Student: What is the target, and where is its site?

Tutor: It is the KH-like domain of the GTPase Der from Bacillus licheniformis. The site combines a helical surface, neighboring loops and part of a strand.

Student: The target sequence is: MRVQTNILNDIIMDAVAMNPTPTHNGNRLKIYYATQVAVKPPTFVVFVNDPELMHFSYERFLENRIRDAFGFEGTPIRIFARARK

The starting nanobody is: EVQLVESGGGLVQPGGSLTLSCAASGFTLRNKEVAWYRQAPGKKRELVAGINTKGRGTYMDSVKGRFTISRDNAKNSVYLQMNSLRAEDTAVYYCATPLRDSSSSYVSSGPILWGQGTLVTVSS

Modelled complex:
Amino acid sequence: MRVQTNILNDIIMDAVAMNPTPTHNGNRLKIYYATQVAVKPPTFVVFVNDPELMHFSYERFLENRIRDAFGFEGTPIRIFARARK
Amino acid sequence: EVQLVESGGGLVQPGGSLTLSCAASGFTLRNKEVAWYRQAPGKKRELVAGINTKGRGTYMDSVKGRFTISRDNAKNSVYLQMNSLRAEDTAVYYCATPLRDSSSSYVSSGPILWGQGTLVTVSS
Repeated sequence: MRVQTNILNDIIMDAVAMNPTPTHNGNRLKIYYATQVAVKPPTFVVFVNDPELMHFSYERFLENRIRDAFGFEGTPIRIFARARK
Repeated sequence: EVQLVESGGGLVQPGGSLTLSCAASGFTLRNKEVAWYRQAPGKKRELVAGINTKGRGTYMDSVKGRFTISRDNAKNSVYLQMNSLRAEDTAVYYCATPLRDSSSSYVSSGPILWGQGTLVTVSS
């Protein structure tokens, strides 16, 4: 299943509003934008300022928000952070 | 048998401090990310802080500046130093780690190992 990118980004931004991103030494994980890069399994890239700020626990939170929003129960999905350009 | 065991919870006055410990047995934490979560009565479990394999701590806004996460690989343990405690910090605190190696660029669906929890009560 391929999701619409604007809906994906709305889900991500709503999730961040509910549960703000973590910080390290005053540096906040910033999520700029997300996109789907594969469908089997559904795979999402989240572009961030610093991938080292993306801890597994926050990745799991985002994964669950995406799973709930698009109905991927029982489906493995992949999500990973990449630095923006 | 693999497990995480939290300890160090207790009753403390507002403004006080506690140190929580999370000890692993049956496996090594050296190559594992670890997170602390908490659950207050009637609320969903929430992330508090995490520590990566290199010892970098990350913190949610509700606790940054007051809590410090650290690891001691020789003792196979992770710690949460909690300072300037407030009533809203009252919760059962859990440590957790993924059963598979975590990657900073990669989250696969996989089981998370949870500890049994330790109760922290902040009350005057």

How are replacements judged?

Tutor: Both the structures and the effects of replacements come from a model's predictions rather than measurements. Numbering is sequential along each chain, and each round edits the template, the best design so far.

Student: What about G50Y, N52D, S105T and G110A?

Tutor: Binder G50 grazes target H55, N52 grazes E52 and H55, and S105 grazes F80, while G110's backbone hydrogen-bonds to target R60. The set is expected to hurt. No reliable pose emerges, though replacing glycines may crowd the interface.

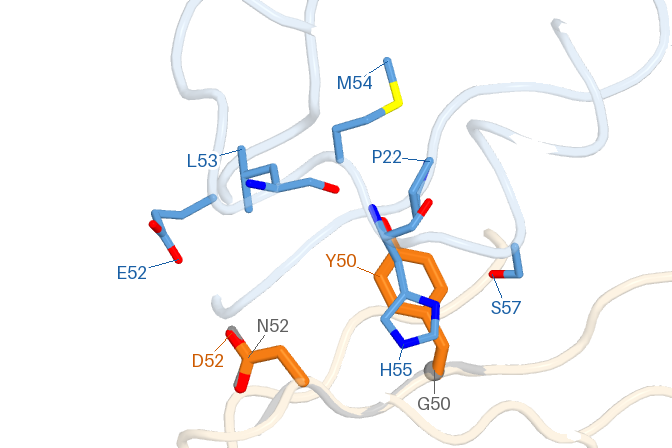
G50Y and N52D overlaid on the earlier pose near target E52 and H55, with old side chains gray, new ones orange and target residues blue. In every panel, a dashed line is a polar contact in that particular model; the text goes by what most predictions agree on, which may be fewer bonds.

Student: And T58I?

Tutor: In CDR2, T58 rests against target P22 and L53. The replacement is predicted to strengthen binding and enters the template. Isoleucine keeps both contacts and adds target H55, probably suiting this largely nonpolar patch better than a hydroxyl does. Binder R56 also gains a salt bridge to target E52.

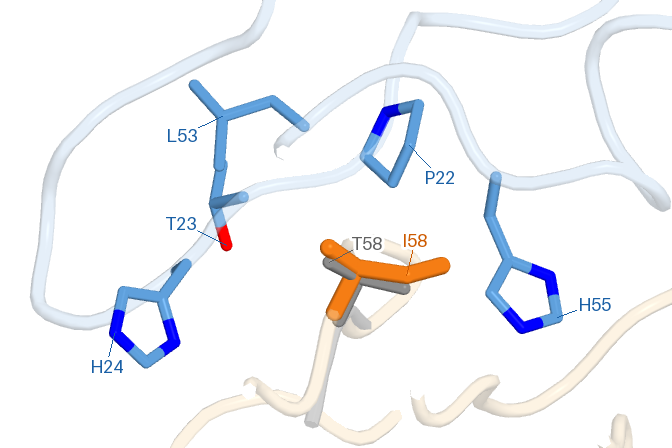
T58I among target P22, L53 and H55.

Student: What do Y59T and S105G do?

Tutor: Binder Y59 pairs backbones with target T23, and S105 brushes target F80. The pair is computed to be favorable and is kept. T59 preserves the pairing, while G105 has no lasting contact. Binder N52, I58 and S108 gain contacts with target E52, T23 and E59, respectively, though two polar links elsewhere disappear. The loops may settle better, but neither replacement can take sole credit.

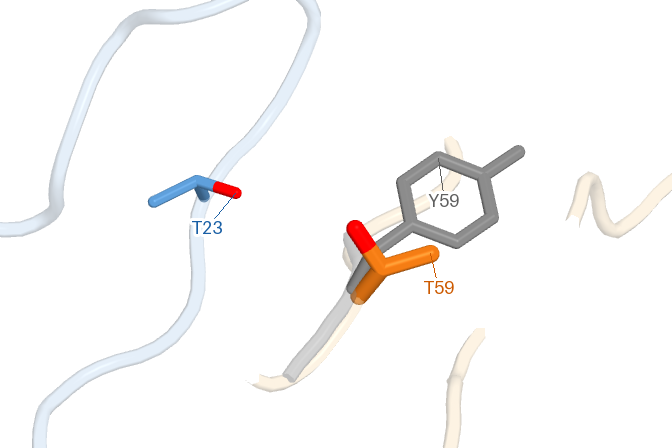
Y59T beside target T23.

Student: How about P98D?

Tutor: P98, in CDR3, lies against target F56. This is predicted to weaken binding, so proline stays. Aspartate still touches F56 and adds a salt bridge to target R60, but binder S108 loses target E59. Stripping water from a charge beside an aromatic ring may cost more than the bridge returns.

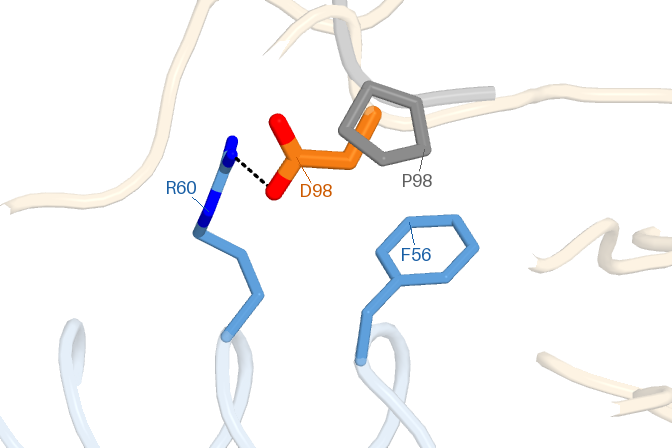
P98D with target F56 and R60.

Student: And K54I with I112D?

Tutor: Binder K54 forms a salt bridge with target E52, and I112 sits against target F56 and R60. The variant is much less likely to bind, by the model, and cannot be placed reliably. Losing either the charge pair or the nonpolar cover on F56 could be responsible.

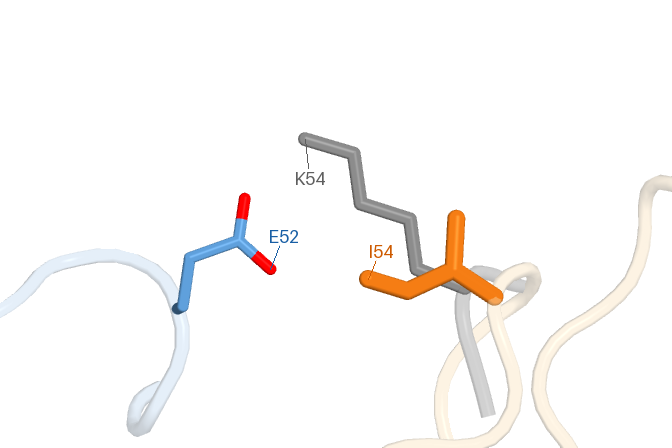
K54I overlaid on the earlier pose near target E52.

Student: What about R56K, G57H, T59G and G110I?

Tutor: Binder R56 touches target H24 and E52 and pairs with D50. The other three bond through their backbones to target H24, T23 and R60, respectively. The set is expected to hurt greatly. Those bonds survive and K56 adds a bridge to E52, so the contacts explain little, although binder I58 loses target T23.

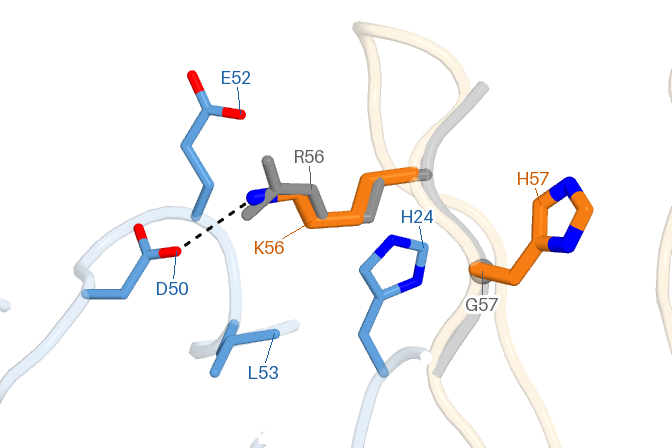
R56K and G57H near target H24, D50 and E52.

Student: What does K54F do alone?

Tutor: It replaces the lysine paired with target E52 and is computed to be strongly unfavorable. No dependable pose remains. Phenylalanine cannot complement a carboxylate, which suggests that the salt bridge matters.

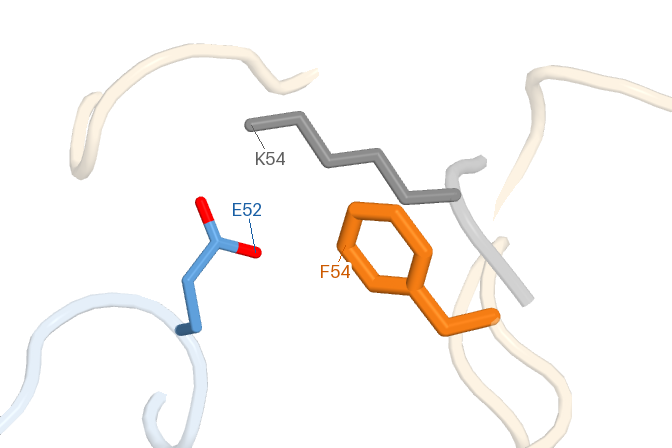
K54F beside target E52.

Student: And A35M with S108H?

Tutor: A35, in CDR1, meets target F56, while S108 touches target E59 and R60. The pair is predicted to weaken binding sharply, leaving the placement uncertain. Either larger side chain might lack room.

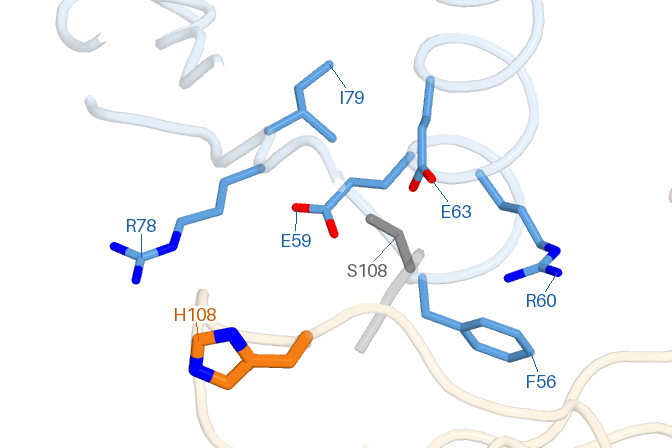
S108H overlaid on the earlier pose near target E59, R60 and E63.

Student: What about R30S, R56I, D101E and S108T?

Tutor: Binder R30 and D101 have no stable partners. R56 contacts target H24, D50 and E52, and S108 contacts target E59 and R60. The set is expected to help greatly, and all four join the template. I56 keeps only H24, T108 skims target R60 and R78, and S30 and E101 remain unengaged. Binder S109 regains a hydrogen bond to target E63. CDR3 may sit better, but the contacts hardly explain so large a gain.

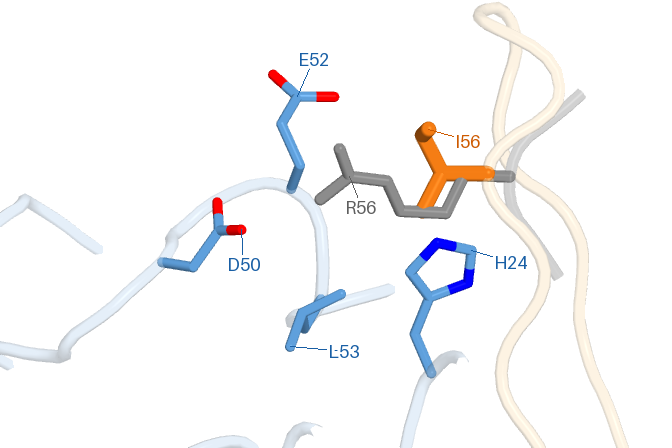
R56I near target H24, D50 and E52.

Student: And I56K, T59Y, P98L and T108S?

Tutor: Binder I56, T59 and P98 contact target H24, T23 and F56, respectively, while T108 skims R60 and R78. The combination is computed to be strongly unfavorable. The first three positions keep their partners, K56 bridges to target E52, and S108 makes only light contacts. The cause is unclear, but an added salt bridge again guarantees nothing.

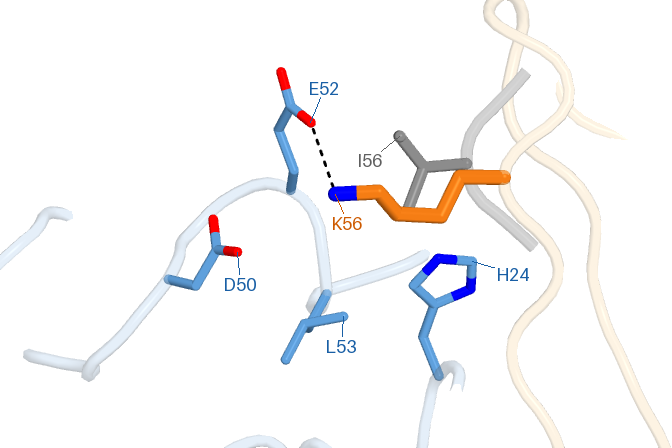
I56K near target H24 and E52.

Student: How do A96M and G105S fare?

Tutor: In CDR3, A96 just reaches target F56, and G105 has no regular partner. The pair is expected to hurt. Methionine presses against F56 and S105 stays free, but binder G110 loses its bond to target R60. The added bulk may displace the loop.

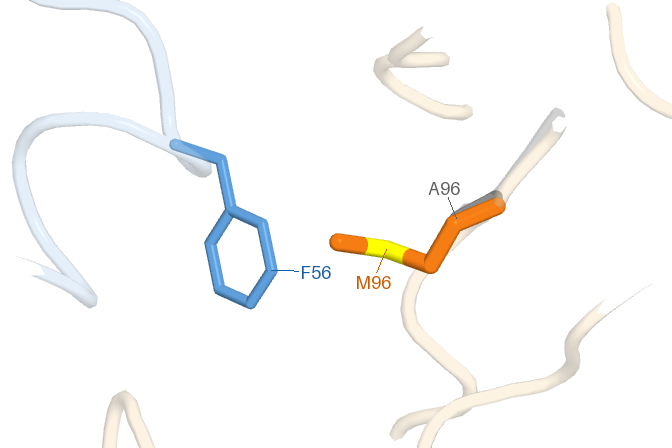
A96M beside target F56.

Student: What about E33F, K54R, Y106F and S109D?

Tutor: E33, in CDR1, lies against target H55 and F56 and hydrogen-bonds to F56's backbone. Binder K54, Y106 and S109 engage target E52, R78 and E63, respectively. This variant is far less likely to bind, by the model, and has no trustworthy pose. F33 cannot make that side-chain hydrogen bond, and D109 may repel E63.

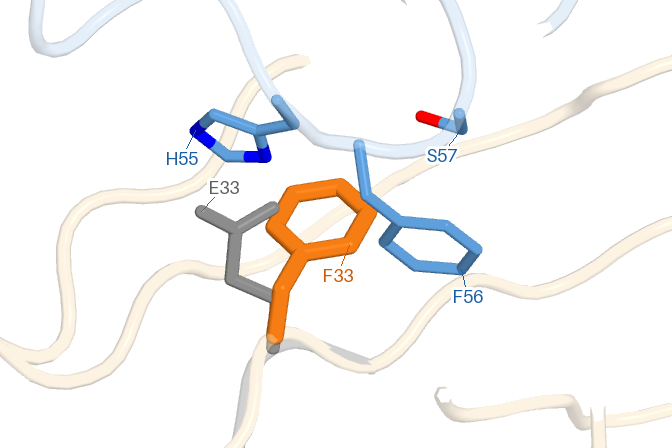
E33F overlaid on the earlier pose near target H55 and F56.

Student: And P98K with T108S?

Tutor: P98 rests on target F56, and T108 brushes target R60 and R78. The pair is predicted to weaken binding greatly. K98 keeps F56, and S108 hydrogen-bonds to target E63 and I77, but binder G110 loses target R60. Lysine may repel R60, or the loop may need proline's rigidity.

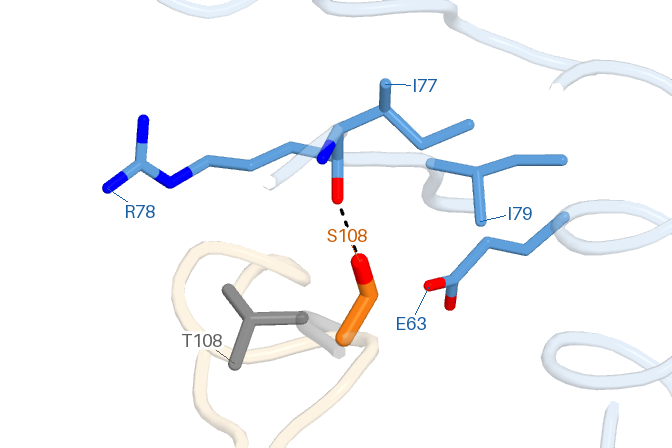
T108S near target E63, I77 and R78.

Student: What does N52D do alone?

Tutor: Binder N52 now hydrogen-bonds to the side chain and backbone of target E52 and touches H55. The replacement is expected to hurt badly, and no convincing pose results. Aspartate is similar in size but exchanges a hydrogen-bond donor for a negative charge, probably repelling E52.

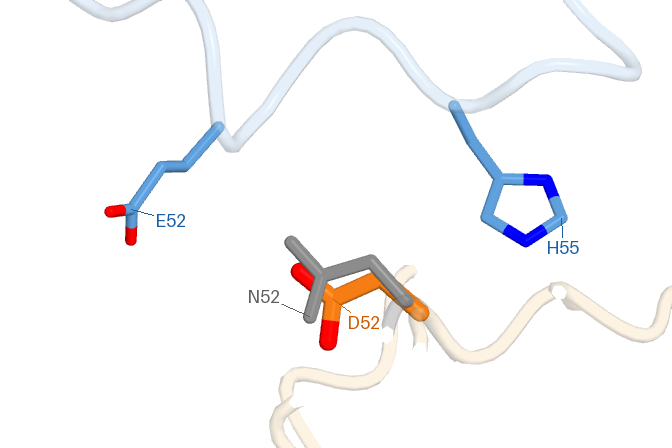
N52D beside target E52 and H55.

Student: How about E33M, I58L, Y106Q and V107I?

Tutor: E33 holds target H55 and F56, and I58 contacts target P22, T23, L53 and H55. Y106 leans on target R78, and V107 grazes target E59 and R78. The set is computed to be highly unfavorable. With the pose uncertain, losing E33's hydrogen bond is only one plausible cause.

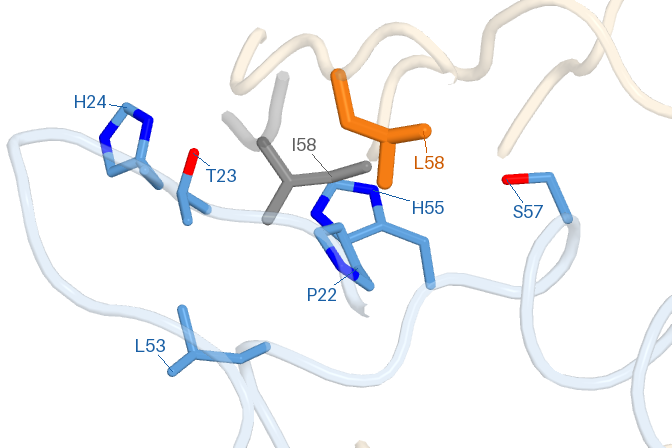
I58L among target P22, T23, L53 and H55.

Student: And N52H, G57R, G105Y and V107L?

Tutor: N52 bonds to target E52, and G57's backbone to target H24. G105 is unengaged, and V107 lightly meets target E59 and R78. The variant is much less likely to bind, by the model, which finds no reliable placement. Larger side chains may disrupt CDR2's close fit.

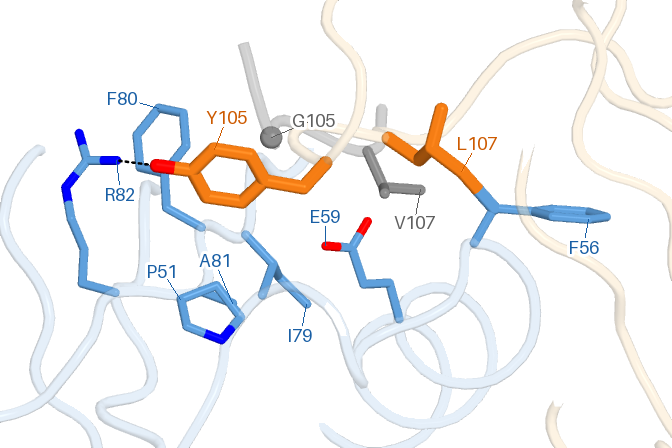
V107L and G105Y near target E59, I79 and F80.

Student: What about E33V?

Tutor: Binder E33 touches target H55 and F56 and bonds to the latter's backbone. The replacement is predicted to weaken binding severely, with no credible pose. Valine is shorter and its side chain accepts no hydrogen bond, so glutamate's reach and polarity probably matter.

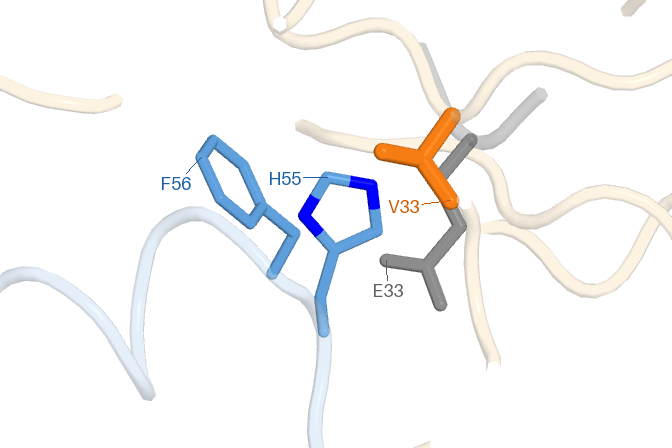
E33V beside target H55 and F56.

Student: Which design is best overall?

Tutor: The template carrying R30S, R56I, T58I, Y59T, D101E, S105G and S108T is far more likely to bind than the start, by the model. Its sequence is: EVQLVESGGGLVQPGGSLTLSCAASGFTLSNKEVAWYRQAPGKKRELVAGINTKGIGITMDSVKGRFTISRDNAKNSVYLQMNSLRAEDTAVYYCATPLRESSSGYVTSGPILWGQGTLVTVSS

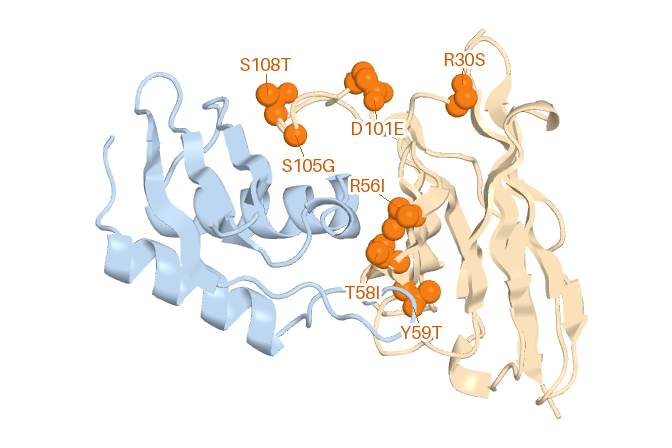
The final complex, with the target pale blue, the binder pale orange and the changed side chains as orange spheres.

Student: What does this target want from a binder?

Tutor: The predictions favor nonpolar cover for target F56 from binder A35, P98 and I112, with E33 reaching its backbone. Target E52 is best met by a neutral donor at binder 52 and lysine at 54. Isoleucine at binder 58 suits the patch around target P22 and L53, while the backbones of binder 57 and 59 hold target H24 and T23. In CDR3, Y106, S109 and G110 engage target R78, E63 and R60.

The predictions disfavor new charges or bulk around target F56, an acid at binder 52, and nonpolar residues at binder 33 or 54. Extra salt bridges alone are a poor guide, since several variants gain one and are still expected to bind more weakly.